Interviewer: The target is Holliday junction branch migration complex subunit RuvA, from Gammaproteobacteria.

Target sequence: MIGRLTGLVIESAPGQLLLDVGGVGYEIEISLTTYAHILETQGLETQGLETQGLETQGLETKRPVTVHTHLVVRDDAHLLYGFASTGEREMFRTLIKVNGVGPRMALGILSGLDSASFARAVTGNDVKALTALPGVGKKTAERLIIEMRDKVDSFDVSGSDNPSTMTINVIEDAESALIGLGYRPQDAARAVSRVSDPAEDVESLIRQALKLLMQS

Starting minibinder: SSLEEQILQMMNGFLREFRDSADDFFDDGNLDGVDQRFVNLMVEFATRYARLNRIFKRIIKSNGLSTKNLRRFQQDMIDLSRYYFRKAAQ

The two are predicted to dock like this:
């Protein structure tokens, strides 16, 4: 019944935040995806100092961060899990209902695959994509496919509400993808710039730019 | 560190999945739409690579972590991709 918190990040480690809300420090577990999102929205203003190997050297924020939360009550603990969006939280809530999928595994799934990629893995019976995730064995991957098949359609509509960030990420992601396919950075940039319909998603941009590169 | 280990596990899991999926594609022997199906395979993995690369780069930079594993991840992706493009050209 703690569904959302807004405050300043006063400590962080990867996978955990300490969020100061009106003088109350909430310890919140998060996915790597959520952590990277917070860094992106805050990170140019709050980047940590380079340090010698300490994970506890963390993010502090000067502006409030809003985190959507899910509370787990156990006999010995109250655990808060945090998400950048309500869509990510709803995926988490659905995942933890699957037998063999606990909160930590669900955060790992959210860190490794976005909702579209997860939906494709489930509908395509892609056991390999799921077992590539830390802690997900073959038995759990097969259970995820069976139990999530009817649920993944509701995930496809929970997208990012950040259009200006999406445009910048789309171009950068497309170029990074082509470099990862072995093309030189200048060739990748040129191909991306030649695509006549740049308003499409990142996958479509990569596909079109790749076809241009393969023609030469 | 635990963060570096988690990121490395995800990098290795992704590269293993890419290698296994591409090997299965070439072992299949099905020629129906083979050029388009190869492009689809490479686009899928390139799209997922770009997301992971962006996430890992942000986290590594913001935490002052070594870039060694990230550079290896990037180079391994390039090396695998080049191998499969050469194999497709045969």
């Amino acid at each position: 019944m703690i569904g959302r918190l807004t405050g300043l990040v006063i400590e962080s480690a990867p996978g955990q935040l300490l969020l100061d809300v009106g003088g109350v420090g909430y310890e919140i577990e998060i996915s790597l995806t959520t952590y990277a999102h917070i860094l992106e929205t805050q990170g140019l203003e709050t980047q940590g100092l380079e340090t010698q190997g300490l994970e506890t050297q963390g993010l502090e924020t000067k502006r409030p961060v809003t985190v959507h939360t899910h509370l787990v009550v156990r006999d010995d603990a109250h655990l808060l899990y945090g998400f950048a969006s309500t869509g990510e939280r709803e995926m988490f809530r659905t995942l933890i209902k699957v037998n063999g999928v606990g909160p930590r595994m669900a955060l790992g799934i959210l860190s490794g695959l976005d909702s579209a990629s997860f939906a494709r893995a489930v509908t395509g019976n892609d056991v390999k994509a799921l077992t590539a995730l830390p802690g997900v064995g073959k038995k759990t991957a097969e259970r995820l496919i069976i139990e999530m098949r009817d649920k993944v359609d509701s995930f496809d509509v929970s997208g990012s509400d950040n259009p200006s960030t999406m445009t910048i990420n789309v171009i950068e992601d497309a170029e990074s993808a082509l470099i990862g396919l072995g093309y030189r950075p200048q060739d990748a940039a040129r191909a991306v710039s030649r695509v006549s319909d740049p308003a499409e998603d990142v996958e479509s941009l990569i596909r079109q730019a790749l076809k241009l590169l393969m023609q030469s | 560190s635990s963060l570096e280990e988690q990121i490395l596990q995800m990098m290795n899991g992704f590269l293993r999945e890419f290698r296994d999926s591409a090997d299965d594609f070439f072992d299949d022997g099905n020629l129906d739409g083979v050029d388009q199906r190869f492009v689809n395979l490479m686009v899928e993995f390139a799209t997922r690579y770009a997301r992971l690369n962006r996430i890992f780069k942000r986290i590594i930079k913001s935490n002052g972590l070594s870039t060694k594993n990230l550079r290896r991840f990037q180079q391994d992706m390039i090396d695998l991709s080049r191998y499969y493009f050469r194999k497709a050209a045969q």

Every structure and binding effect here is computed rather than measured.

The first variant changes L to V at position 3, in binder helix 1, and R to A at position 58, in helix 2. L3 touches target P14, and R58 lies against target A36, L39 and E40. Which binds more tightly, this variant or the start?

Designer: Neither; they are predicted to be equivalent, so the start remains the current lead. V3 keeps its contact, while A58 only grazes target L39 and E45. Binder R54 gains a salt bridge to target E40, which may compensate.

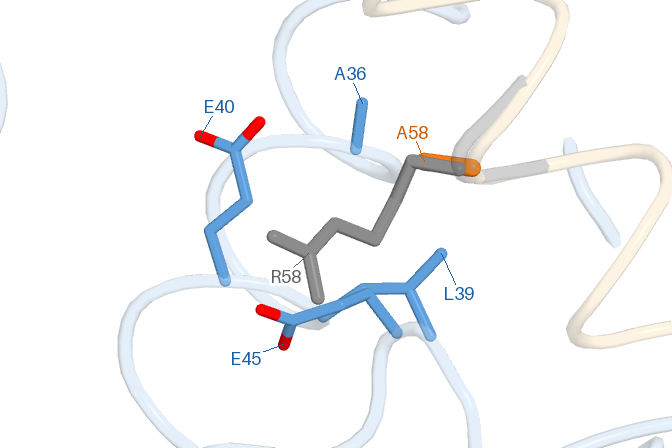
R to A at position 58 near target A36, L39, E40 and E45, with the old side chain gray, the new one orange and target residues blue. Dashes in these pictures mark polar contacts in a single prediction; a bond that most other predictions lack is treated as absent in the text.

Interviewer: In helix 3, I78 rests on target I179 and G180. Is I to V at position 78 an upgrade?

Designer: No, more of a predicted sidegrade. The shorter valine keeps only G180, suggesting that the I179 contact adds little.

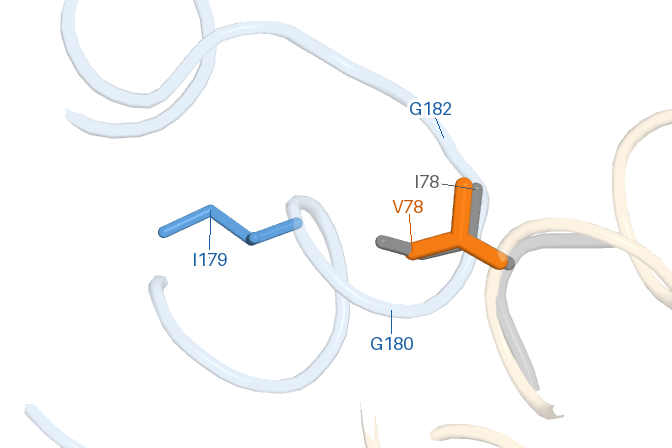
I to V at position 78, with target I179, G180 and G182.

Interviewer: In helix 2, I55 touches target A36. What is your verdict on I to M at position 55?

Designer: Favourable; predicted binding goes up, and this becomes the current lead. M55 reaches target L32 as well as A36. Its longer, flexible side chain probably fits this hydrophobic patch better.

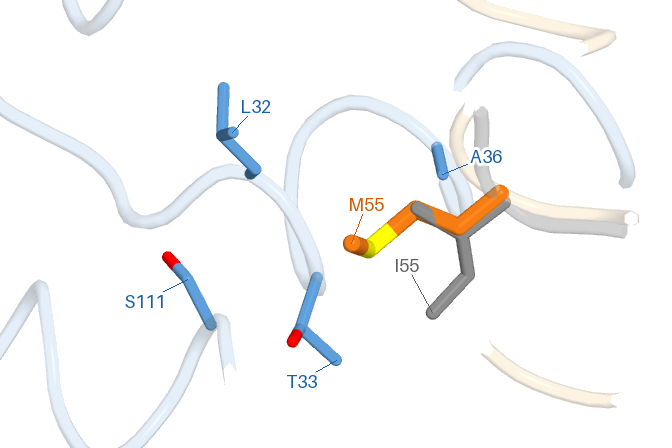
I to M at position 55, with target L32, T33, A36 and S111.

Interviewer: On the same helix, A50 sits against target D173 and A177. Does A to H at position 50 lose or gain affinity?

Designer: Neither, by prediction. Histidine keeps both contacts and adds target V202, so there seems to be room for bulk but little reward for it.

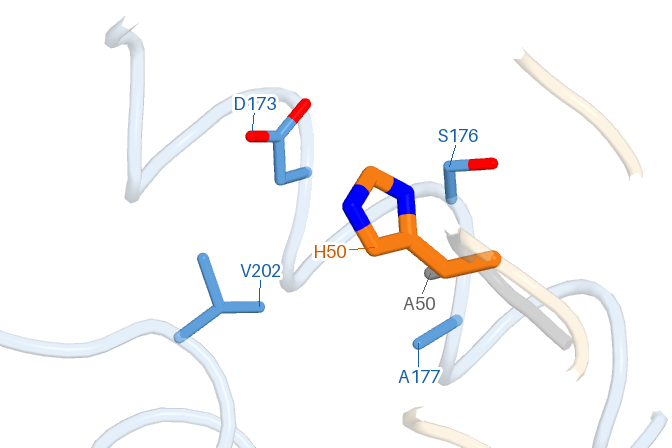
A to H at position 50, with target D173, A177 and V202.

Interviewer: Further along helix 2, S62 touches target L39. Would I regret ordering S to T at position 62?

Designer: Not really; modelled binding is unchanged. Threonine still meets L39, and its extra methyl group finds no new partner.

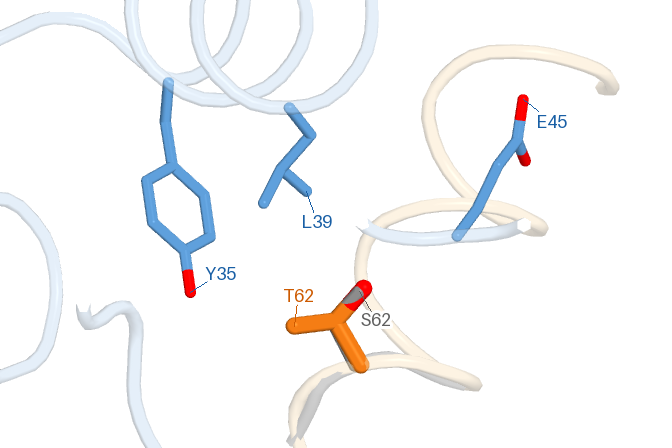
S to T at position 62, with target Y35, L39 and E45.

Interviewer: S1, in the binder's opening loop, skims target E55, and Q36 in helix 2 skims target R207. With S to Y at position 1 and Q to Y at position 36, is the binder less sticky?

Designer: No, it is predicted to be equally sticky. Neither tyrosine settles against the target, which probably explains why the rings add nothing.

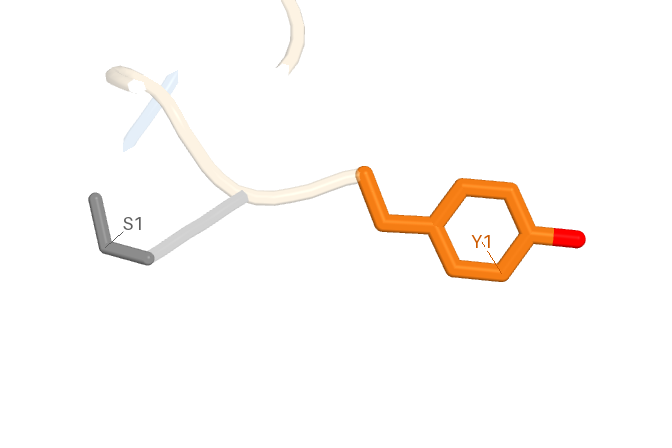
S to Y at position 1, with the old binder laid onto the new pose.

Interviewer: In helix 1, S21 brushes target K128, while binder S62 touches target L39. Compare S to A at position 21 plus S to A at position 62 with the current lead: which binds more tightly?

Designer: They look equivalent in the predictions, so the pair is not kept. A21 has no lasting target contact, A62 stays on L39, and binder M55 picks up target T33.

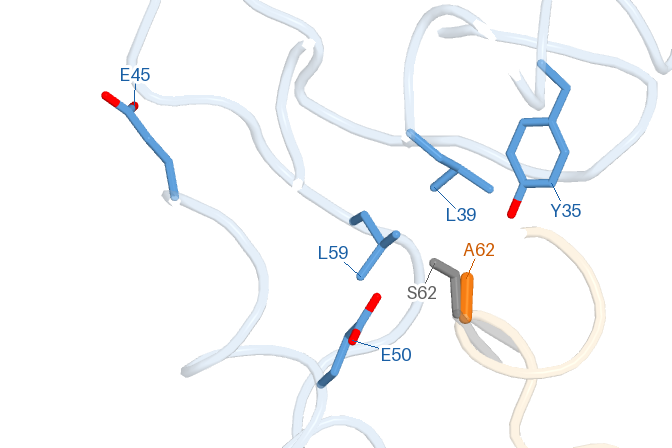
S to A at position 62, with target Y35, L39 and E45.

Interviewer: Back to binder S1 and its faint contact with target E55. Is S to A at position 1 an upgrade?

Designer: No, a computed sidegrade. Like tyrosine, alanine finds no stable partner, so this end of the chain seems to matter little.

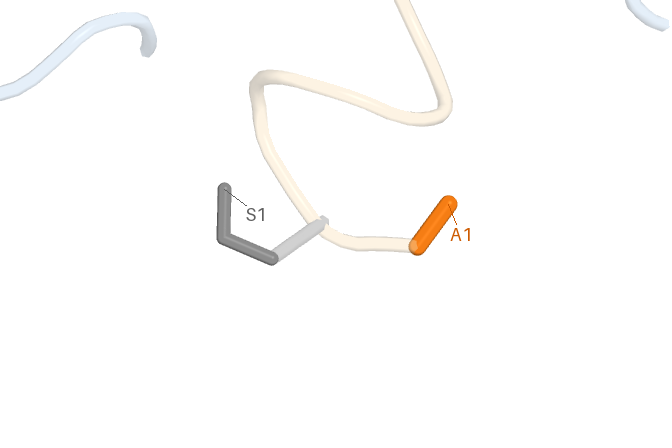
S to A at position 1, with the old binder laid onto the new pose.

Interviewer: Q9, in helix 1, only just reaches target P134. What verdict does Q to E at position 9 get?

Designer: Neutral; predicted binding is flat. Glutamate rests more fully on P134, but proline offers no charge for it to pair with.

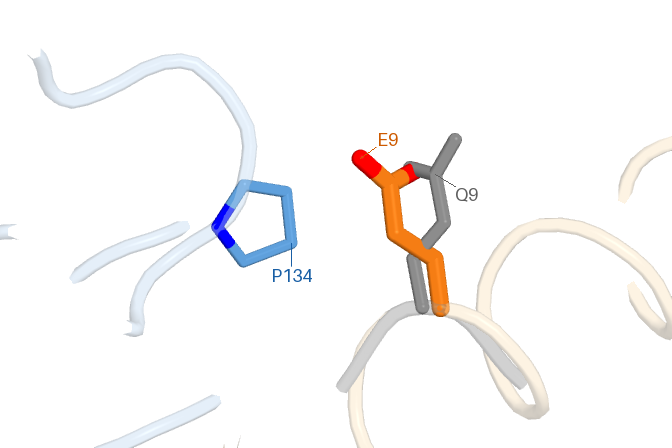
Q to E at position 9, with target P134.

Interviewer: In helix 2, I59 nestles among target L32, Y35 and A36. In helix 3, S81 hydrogen-bonds to the backbone of target G180 and touches L181. Do I to S at position 59 and S to M at position 81 together lose or gain affinity?

Designer: They lose a great deal of predicted affinity. The modelled placement is too uncertain to give new contacts. Serine plausibly gives up hydrophobic packing, and methionine lacks the hydroxyl for that hydrogen bond, but their shares of the loss cannot be separated.

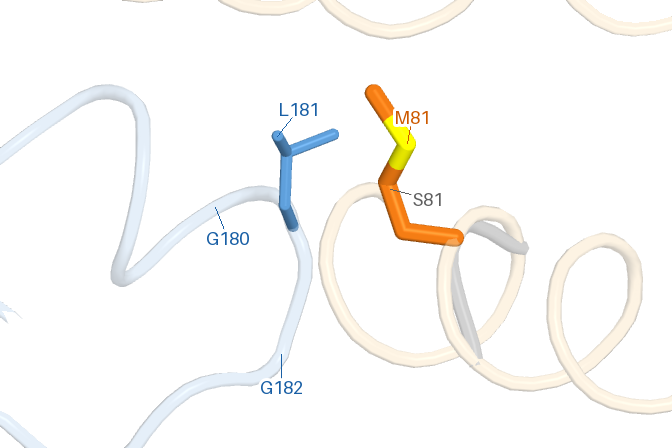
S to M at position 81, with target G180, L181 and G182 and the variant laid onto the earlier design's pose.

Interviewer: The current lead still has S62 against target L39. Would I regret ordering S to A at position 62 alone?

Designer: No, it improves predicted binding and becomes the current lead. A62 keeps L39, and binder R48 gains target S117. Alanine favours helices and may suit the leucine better than polar serine or threonine. The earlier pairing hints that S to A at position 21 cancels the benefit, though the contacts don't show how.

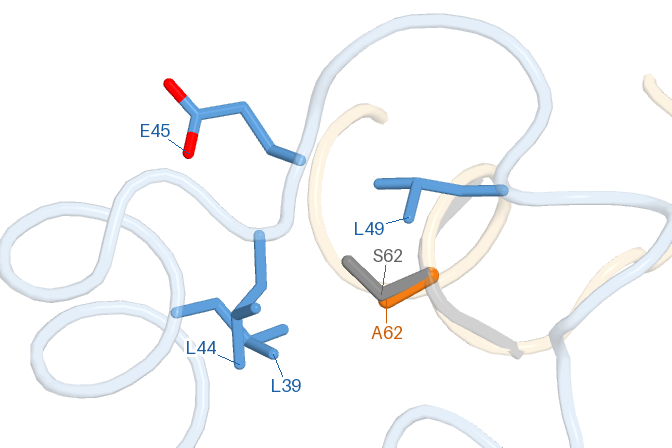
S to A at position 62, with target L39, L44, E45 and L49.

Interviewer: Binder S21 brushes target K128, and binder A50 meets target D173 and A177. With S to G at position 21 and A to S at position 50, is the binder less sticky?

Designer: Yes, it is predicted to be less sticky. S50 keeps both contacts, but G21 holds none, and binder D20, R48 and F85 lose target K128, S117 and M214, respectively. Glycine may loosen helix 1, and serine favours helices less than alanine, so either change could contribute.

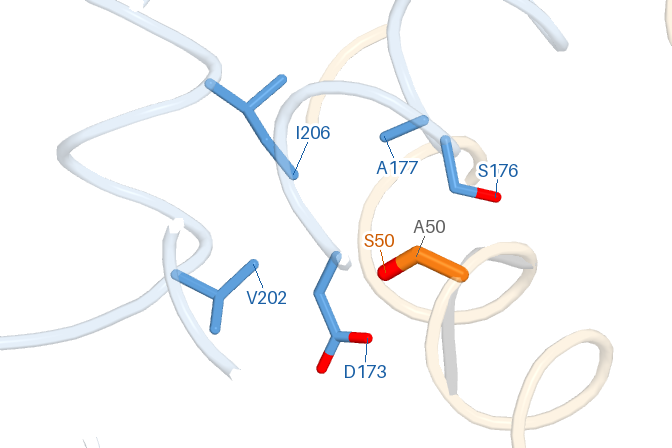
A to S at position 50, with target D173, S176 and A177.

Interviewer: Binder A62 lies on target L39. Which binds more tightly, the variant with A to N at position 62 or the current lead?

Designer: The current lead does, by prediction. N62 keeps L39 and hydrogen-bonds to target Y35, but binder N63 loses its own bond to Y35. The change appears merely to move a hydrogen bond while putting a polar group beside the leucine.

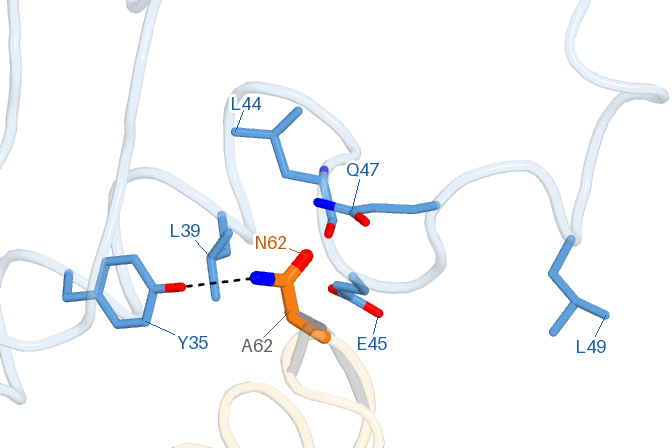
A to N at position 62, with target Y35 and L39.

Interviewer: In helix 1, E17 touches target K128, A129 and A132, near the like-charged D126. In the current lead, R58 touches target E40 and forms a salt bridge with target E45. Is E to D at position 17 with R to I at position 58 an upgrade?

Designer: Yes, a predicted upgrade, and both changes enter the current lead. D17 keeps only K128 and is still near D126, while I58 covers target A36, L39 and E40. Hydrophobic packing there may be worth more than the salt bridge, but neither change is tested alone.

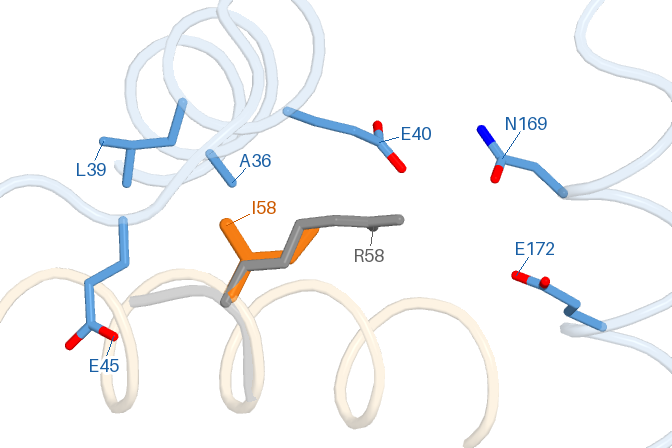
R to I at position 58, with target A36, L39, E40 and E45.

Interviewer: Binder A50 still sits against target D173 and A177. What is the verdict on A to R at position 50?

Designer: Neutral; computed binding is flat. Arginine keeps both contacts and forms a salt bridge with D173. However, binder R54 loses its packing against D173 and binder T47 leaves target E203, so gains and losses may cancel.

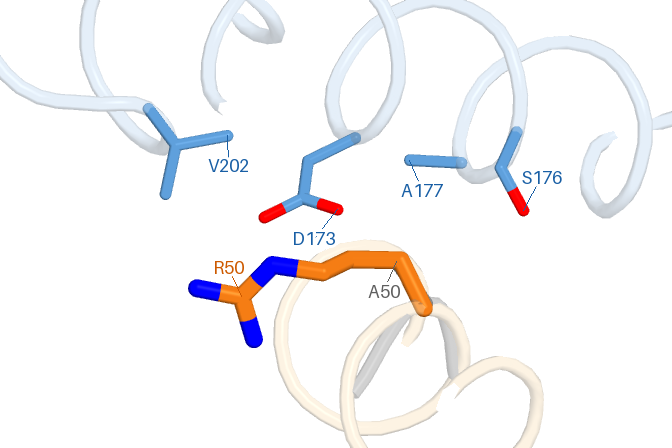
A to R at position 50, with target D173, S176 and A177.

Interviewer: Binder D17 touches target K128. In helix 2, R51 hydrogen-bonds to target T33 and the backbone of L110, S111 and G112, and lies against target L113 and D114. Do D to I at position 17 and R to Q at position 51 lose or gain affinity?

Designer: Together they lose predicted affinity. I17 shifts to target A129, and Q51 merely grazes target V202. Glutamine is shorter than arginine and has fewer hydrogen-bond donors, so the vanished network is a likely cause, though position 17 may share the blame.

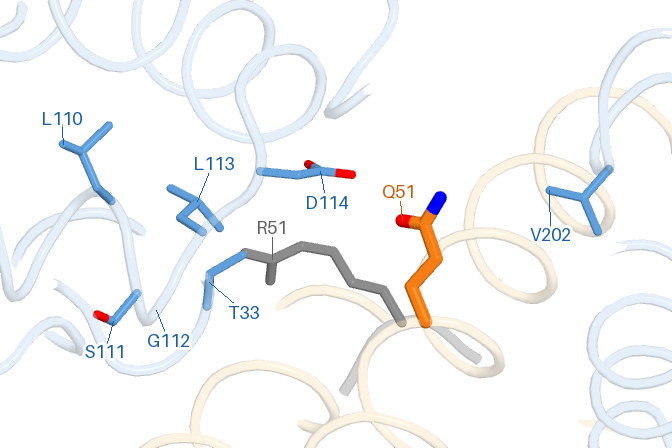
R to Q at position 51, with target T33, L110, S111, G112 and V202.

Interviewer: Binder S21 skims target K128, and binder M55 rests on target L32 and A36. Would I regret ordering S to A at position 21 with M to F at position 55?

Designer: Probably; predicted binding gets far worse. F55 keeps A36 but trades L32 for target T33. A21 has no stable contact, and binder D24 loses its salt bridge to K128. The rigid ring may fit poorly where methionine can bend, but alanine at 21 is also under suspicion.

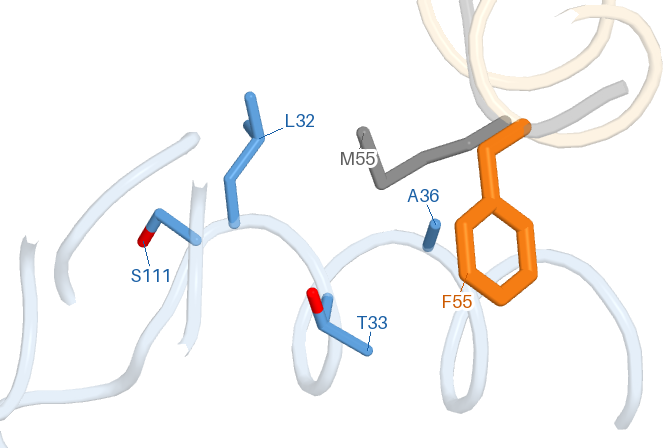
M to F at position 55, with target L32, T33 and A36.

Interviewer: In helix 2, Y49 touches target G180, whose backbone accepts a hydrogen bond from binder S81. That serine also meets target L181. With Y to I at position 49 and S to F at position 81, is the binder less sticky?

Designer: Yes, it is expected to be far less sticky. I49 loses hold of the target, and binder M42 and M77 lose target L181 and G180, respectively. F81 touches target L181 and Y183 but cannot make the hydrogen bond. Together the changes probably spoil a close fit around the glycine.

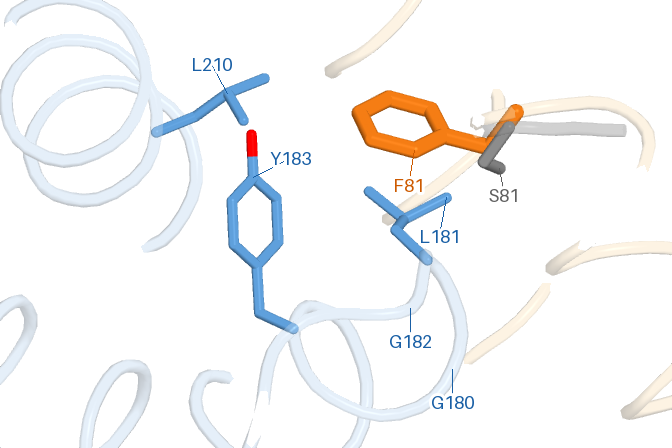
S to F at position 81, with target G180, L181 and Y183.

Interviewer: Which design is best overall?

Designer: The current lead, which is predicted to bind far better than the start. It carries E to D at position 17, I to M at position 55, R to I at position 58 and S to A at position 62.

Final sequence: SSLEEQILQMMNGFLRDFRDSADDFFDDGNLDGVDQRFVNLMVEFATRYARLNRMFKIIIKANGLSTKNLRRFQQDMIDLSRYYFRKAAQ

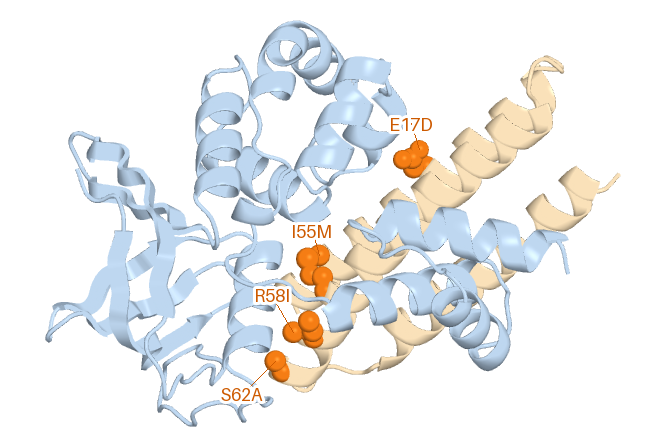
The final complex, with the target pale blue, the binder pale orange and side chains that differ from the start as orange spheres.

Interviewer: What does this target want from a binder?

Designer: The predictions favour nonpolar side chains along the target helix bearing L32, Y35, A36 and L39. That means flexible methionine at binder position 55, isoleucines at 58 and 59, and small alanine at 62. The evidence is cleanest at 55 and 62, where single changes help.

They also favour keeping binder R51 for its hydrogen bonds to the target backbone from L110 to G112, and binder Y49 and a small, hydrogen-bonding S81 around target G180, though that evidence comes from paired changes. The best design also sets its acidic D17, D20 and D24 against target K128.

Avoid asparagine at binder position 62, and be wary of serine at 59, an aromatic ring at 55, bulk at 81 or replacing S21. Larger residues at 50 and the changes tried at 1, 3, 9, 36 and 78 bring no predicted gain, even where they add a contact.